# Side-chain replacements in a minibinder against a Lactobacillaceae molecular chaperone

The binder covered a largely helical surface of a molecular chaperone from Lactobacillaceae. One stretch of this surface interspersed aliphatic side chains with lysines and aspartates, and a second ran from a mostly nonpolar patch into an acidic tail.

Target sequence: MKINISQLGLKKKSVDIKNTVKVVNQATKLQILMLKMDKLQLDANSDPLDVMEKSQDATDAMTEFIQRVLKLSESDMDKVADNVTMEELSNFVGYVLARIQGLTEEQWQDTLKENEDEEDPKK

Starting minibinder, 89 residues: MKEKLRKLVKALKENDQEEFKKEFKKLKSEYKGNDPDMEEKFELVMDMAEKLNKAEDPEFKKYMIKRLRFLLLLLIVQVEKYKEEQANN

Computed backbone of the complex, before any changes:
Amino acid sequence: MKINISQLGLKKKSVDIKNTVKVVNQATKLQILMLKMDKLQLDANSDPLDVMEKSQDATDAMTEFIQRVLKLSESDMDKVADNVTMEELSNFVGYVLARIQGLTEEQWQDTLKENEDEEDPKK
Amino acid sequence: MKEKLRKLVKALKENDQEEFKKEFKKLKSEYKGNDPDMEEKFELVMDMAEKLNKAEDPEFKKYMIKRLRFLLLLLIVQVEKYKEEQANN
Repeated sequence: MKINISQLGLKKKSVDIKNTVKVVNQATKLQILMLKMDKLQLDANSDPLDVMEKSQDATDAMTEFIQRVLKLSESDMDKVADNVTMEELSNFVGYVLARIQGLTEEQWQDTLKENEDEEDPKK
Repeated sequence: MKEKLRKLVKALKENDQEEFKKEFKKLKSEYKGNDPDMEEKFELVMDMAEKLNKAEDPEFKKYMIKRLRFLLLLLIVQVEKYKEEQANN
């Protein structure tokens, strides 16, 4: 399937990936790790060291995931680090995960439109 | 899929724990599988929603609702994909 990577600010604008069992398993593990990190942030009793460690783990996992699945070079990842914020990286990872889990490009674009409508004057 | 997500996110924004639980249990009940990763996701999302309801910082809460919306979207997609696979069998 074709993944749009134009958000990363690279010369390449799309990458073809095969949604193999390995890719799906990697996406599932990352999704669970992100859930655990988010849960830890929400828990008022969390040990700050645990939060820092889990947050770093999530950041490293996101970076490794997109590099591995999209087959990006170290040079590409250096450019990504220059072009995107952590929030933008997290949003892009979200897009890739949604596509791997079965969302089409059109369905993803529809979710972006719904999110904008909900956040702003319609509230 | 859009309607389920809208109801769940609205319940989160309104701090309506009972409505969130109701809608989330309906989603969970549509999944008849036994994948432990899916069960873990359901548990994590429910726990996060409960903790989010207690959060007091409006900016942090707004940020976490965005993150939870995405995680709910993924979970809904996975349940819908499961249901499609069952319907084809």

All structures and binding outcomes described here were computed predictions rather than measurements. Each design was made from the best one so far, called the parent. Residues belong to the binder unless identified as the target's.

## M64N + L73Y

In helix 4, M64 lay against target D38 and L42, and L73 against target T111. Replacing both was predicted to impair binding. Y73 additionally reached target L103, but N64 lost target D38, suggesting that the short amide covered this surface less well.

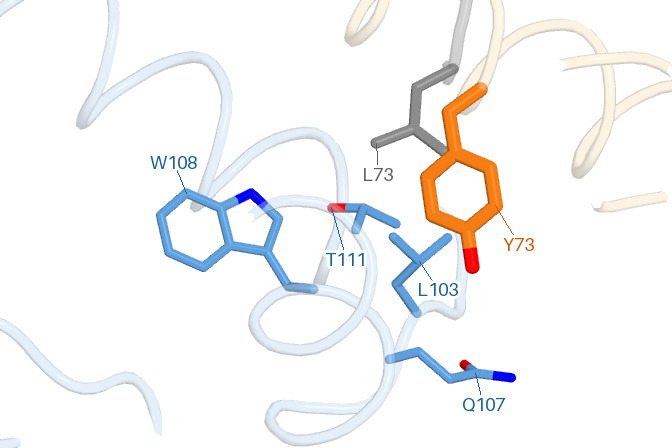
L73Y, with the old side chain gray, the new one orange, and target L103, Q107, W108 and T111 blue. Only one of the repeated predictions is pictured each time, with dashes for its possible hydrogen bonds; the text goes by what most predictions agree on, which may be fewer bonds.

## K10R + M48N + F70L

K10 in helix 1 had no lasting target contact. M48 in helix 3 touched target L35, D38, K39 and L42, and F70 in helix 4 touched target G94, L97 and W108. Predicted binding was greatly improved, and this design became the parent. N48 hydrogen-bonded to the backbone of target L35 and K39, L70 retained target G94 and W108, and R10 remained unengaged. The new bonds, an easier fit for leucine, or both may have contributed.

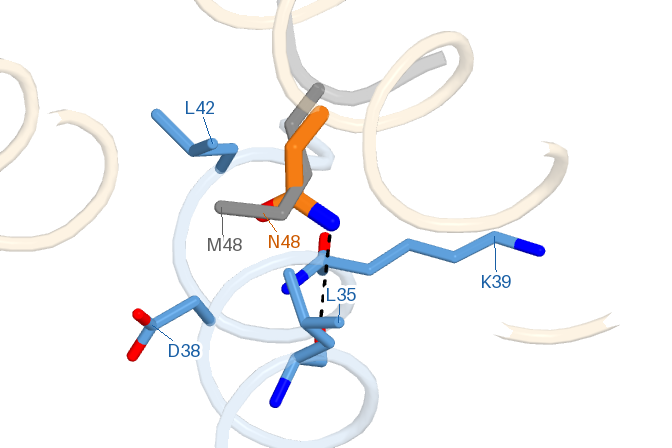
M48N beside target L35, D38, K39 and L42.

## R6Y + R67W

R6 in helix 1 and R67 in helix 4 formed salt bridges with target E114 and D38, respectively. The aromatic replacements were predicted to destabilize the complex. Y6 found no steady partner and W67 rested on target S90, so the lost charge pairing was a plausible cause.

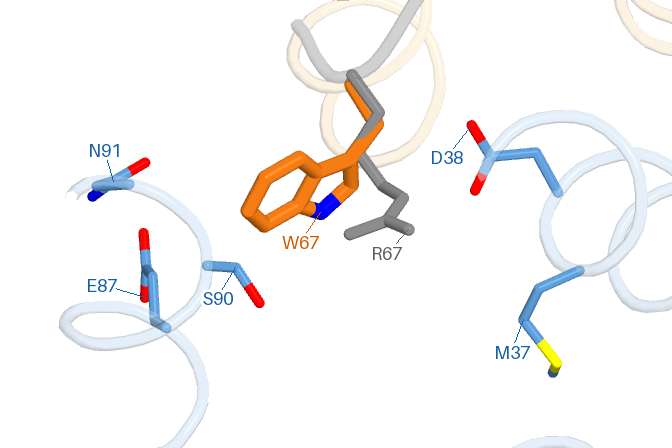
R67W near target D38, E87, S90 and N91.

## L52E + L70K

L52 in helix 3 contacted target L42, while L70 met target G94 and W108. This pair was predicted to be severely damaging. E52 only grazed target L42, and K70 instead hydrogen-bonded to target S90 and N91. Those bonds probably could not repay the loss of nonpolar packing.

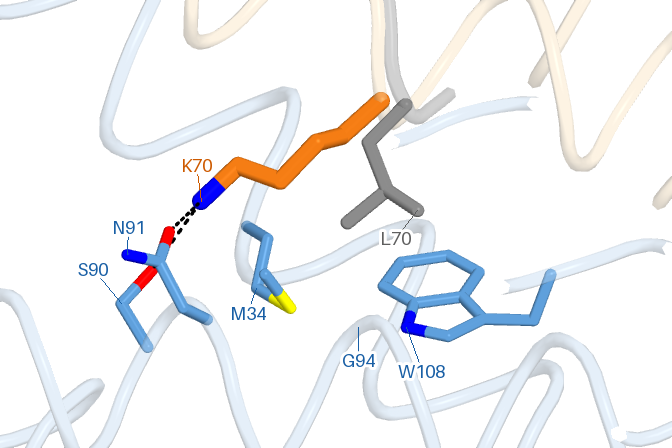
L70K among target S90, N91, G94 and W108.

## E40D + L44K

In helix 3, E40 touched target I32 and paired with target K36, while L44 covered target L35 and K36. Predicted binding was reduced. The shorter D40 lost its salt bridge, and the bridge from D47 to target K39 also disappeared. K44 kept its packing but may have been repelled by the target's lysines.

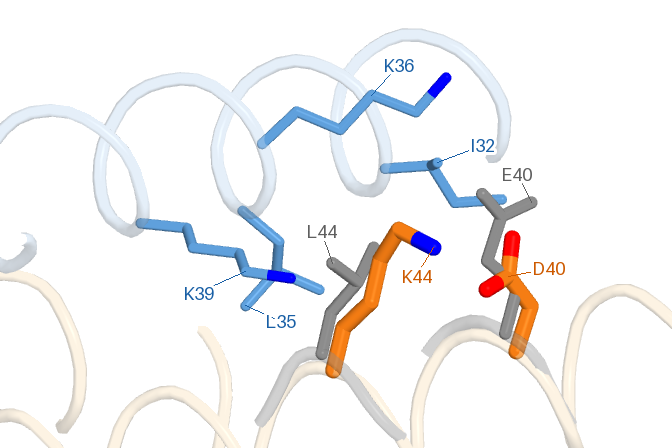
E40D + L44K facing target I32, L35, K36 and K39.

## D37V + L74M

D37 in helix 3 touched target T28 and I32 and paired with target K29. L74 in helix 4 sat against target Q31, L97, A98 and Q101. The replacements were predicted to diminish binding sharply. V37 lost the salt bridge and made little contact, and M74 kept only target Q31 and L97, possibly because its longer chain fitted poorly.

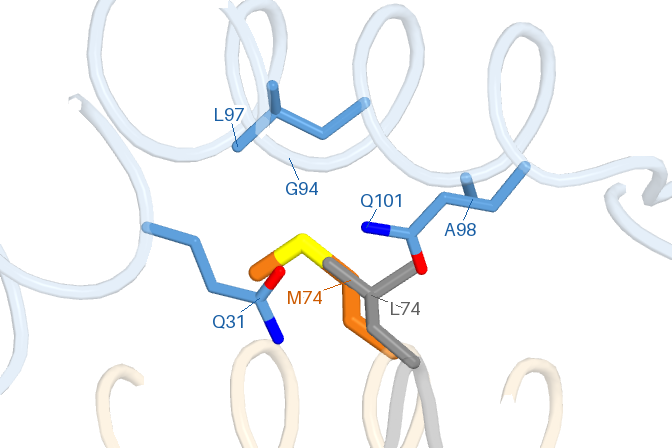
L74M with target Q31, L97, A98 and Q101.

## K41D + R69Y + L70N

K41 in helix 3 contacted target Q31 and I32. In helix 4, R69 hydrogen-bonded to the target's T111 backbone, and L70 met target G94 and W108. The combination was predicted to impair binding. Y69 preserved the backbone bond, but D41 lost target I32 and N70 scarcely reached the target, pointing to lost nonpolar contact as the cost.

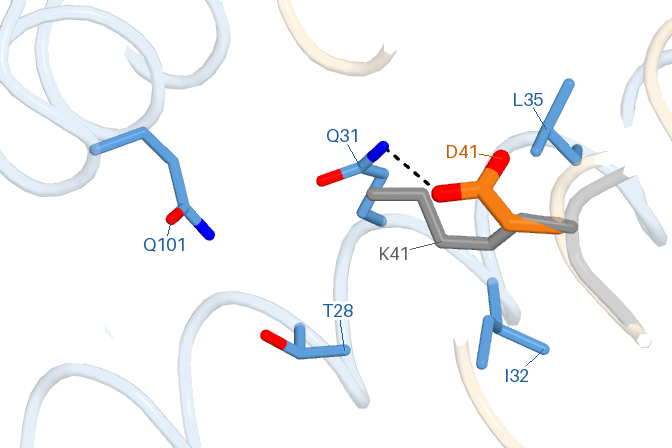
K41D near target Q31, I32 and L35.

## R6H + D37F

R6 and D37 formed salt bridges with target E114 and K29, respectively. Predicted binding was essentially unchanged by their replacement. Both bridges vanished, but F37 still lay against target T28 and I32, and K2 picked up target E114, perhaps compensating.

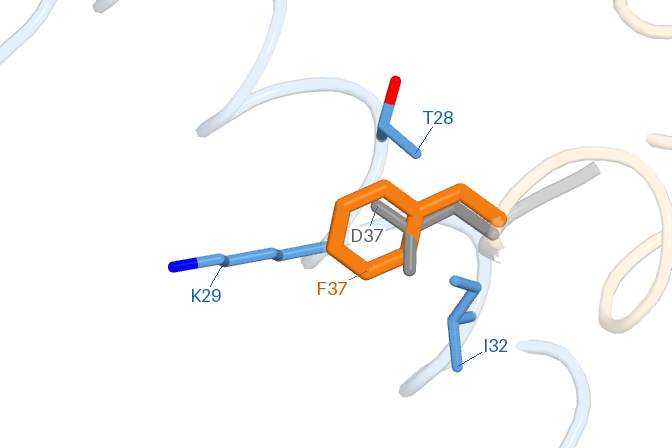
D37F beside target T28, K29 and I32.

## K2R + K41I

K2 in helix 1 paired with target D110, while K41 hydrogen-bonded to target Q31 and touched target I32. These replacements were predicted to boost binding and were carried forward. R2 bridged both target D110 and E114. I41 gave up the hydrogen bond but added target L35, plausibly a better match to that aliphatic surface. Either replacement could have supplied the gain.

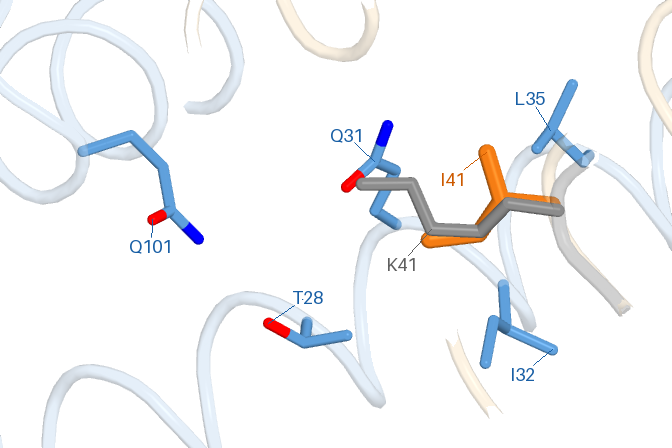
K41I with target Q31, I32 and L35.

## N48L + L71W

N48 bonded to the backbone of target L35 and K39, and L71 in helix 4 touched target M34 and L35. The pair was predicted to be tolerated, and the parent was retained. L48 lost the backbone bonds, while W71 added contact with target Q31 and a hydrogen bond to target D38, so opposing effects may have cancelled.

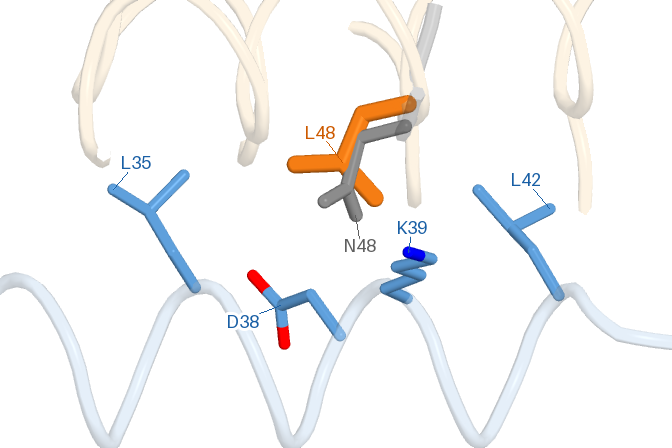
N48L beside target L35, D38, K39 and L42.

## D37Q + L71K

D37 paired with target K29, and L71 rested on target M34 and L35. Predicted binding stayed about level, and neither replacement was kept. Q37 lost its salt bridge, whereas K71 gained one to target D38 and preserved the packing, its aliphatic stem apparently standing in for leucine.

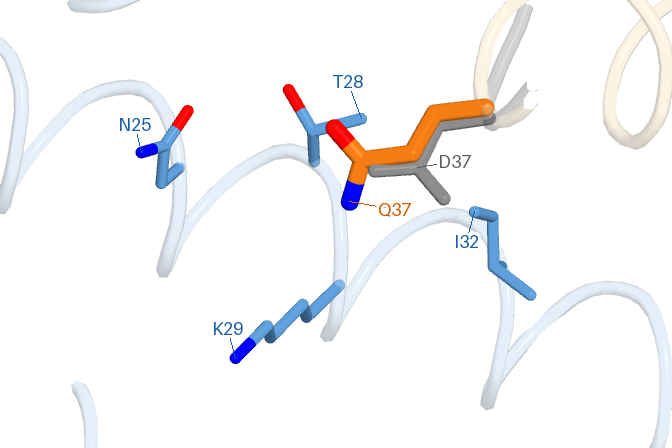
D37Q near target N25, T28, K29 and I32.

## R2L + L74V

R2 bridged target D110 and E114, and L74 contacted target Q31, L97 and A98. This design was predicted to stabilize the complex and became the parent. L2 exchanged the bridges for packing against target D110 and T111, V74 kept leucine's partners, and K51 gained a salt bridge to target D43. Compact valine may have let the helices settle better, although its effect was not isolated.

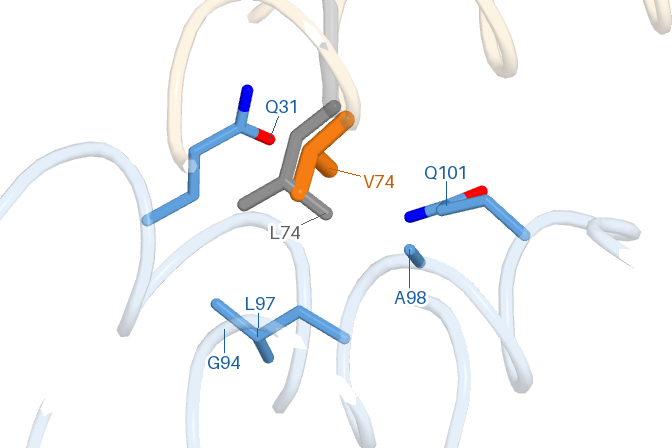
L74V among target Q31, L97, A98 and Q101.

## M64F + L70F

M64 touched target D38 and L42, and L70 now met target N91 and W108. Introducing both phenylalanines was predicted to be damaging. F64 added target Q41, F70 kept the same partners, and E40 lost target I32. These contacts did not clearly explain the result.

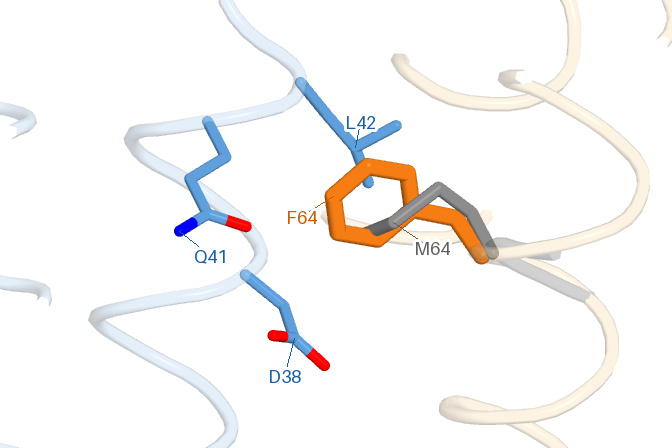
M64F beside target D38, Q41 and L42.

## K13R + I41W + V77Q

K13 in helix 1 paired with target E118, I41 covered target Q31, I32 and L35, and V77 in helix 4 touched target Q101, G102 and L103. Predicted binding was greatly reduced. R13 and Q77 added hydrogen bonds to target N115 and the target's Q101 backbone, respectively, but W41 lost target I32 and Q78 switched its hydrogen bond from target Q31 to Q101. Bulk at position 41 or polarity at 77 may have outweighed the additions.

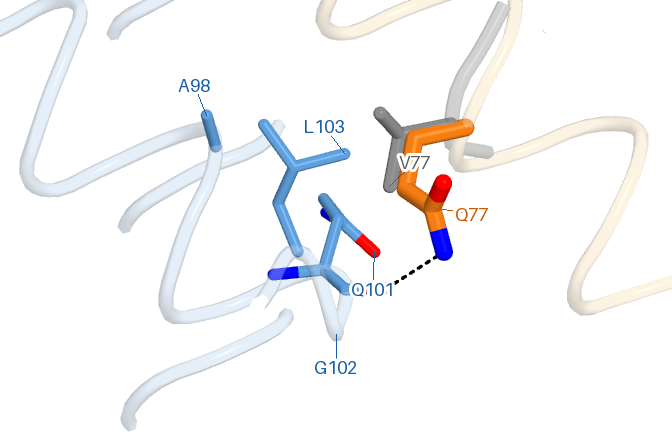
V77Q with target A98, Q101, G102 and L103.

## L44D + K51Y + L73I

L44 contacted target I32, L35 and K36; K51 in helix 3 paired with target D43; and L73 touched target A98, W108 and T111. The replacements were predicted to be tolerated but were not carried forward. D44 formed salt bridges with target K36 and K39, perhaps offsetting the bridge lost at Y51 and the narrower contact of I73, which kept only target T111.

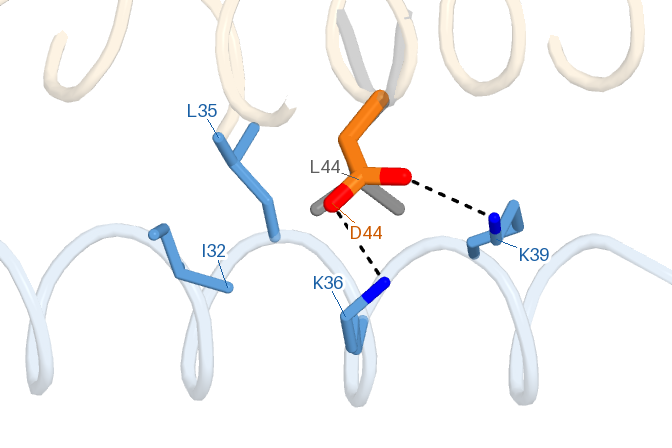
L44D facing target I32, L35, K36 and K39.

## R6K + I41K + N48M

R6 paired with target E114, I41 covered target Q31, I32 and L35, and N48 bonded to the target backbone. The combination was predicted to diminish binding. K6 kept the bridge and K41 hydrogen-bonded to target Q31, but M48 lacked the backbone bonds. That loss, or the lapsed packing of neighboring residues against target I32 and L35, may have been responsible.

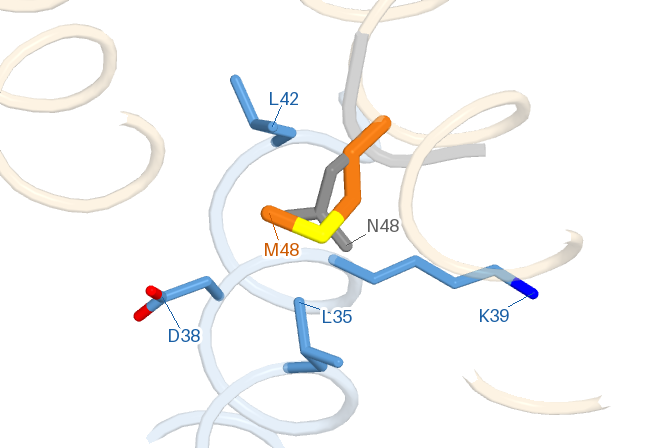
N48M beside target L35, D38, K39 and L42.

## K2L + K10R + K41I + M48N + F70L + L74V

The best design overall came from the R2L + L74V step and carried these six replacements. Its predicted binding was greatly improved over the start, and its interface was modelled with confidence.

Final sequence: MLEKLRKLVRALKENDQEEFKKEFKKLKSEYKGNDPDMEEIFELVMDNAEKLNKAEDPEFKKYMIKRLRLLLLVLIVQVEKYKEEQANN

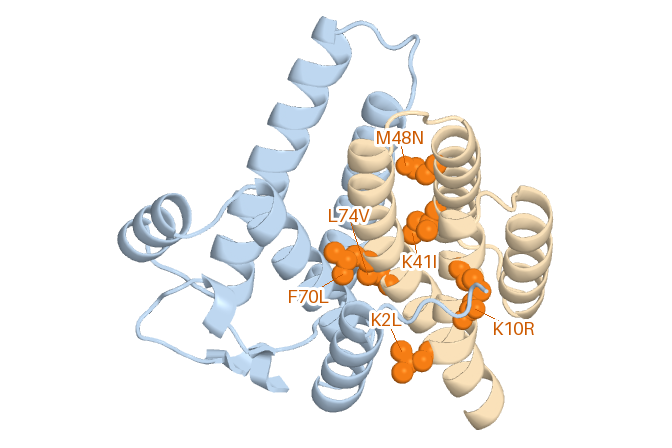
The final complex, with the target pale blue, the binder pale orange, and side chains differing from the start as orange spheres.

## What the predictions favored

Because replacements always came in groups, preferences at single positions remained inferences. Helices 3 and 4 carried most of the interface, and the predictions favored modest aliphatic side chains there: I41 against target I32 and L35, L70 against target W108, and V74 against target L97 and A98, supported by L52, M64 and V77. They also favored asparagine at 48, which could bond to the target backbone, and retention of E40 and R67 opposite target K36 and D38.

Positions 37 and 71 accepted varied chemistry, and position 44 accepted aspartate beside the target's lysines. Designs with reduced predicted binding suggested avoiding lysine at 44, charged or very bulky residues at 41, polar or aromatic residues at 64 and 70, methionine at 74, and polar residues at 52 and 77. Added hydrogen bonds did not reliably improve predicted binding when nonpolar packing was disturbed.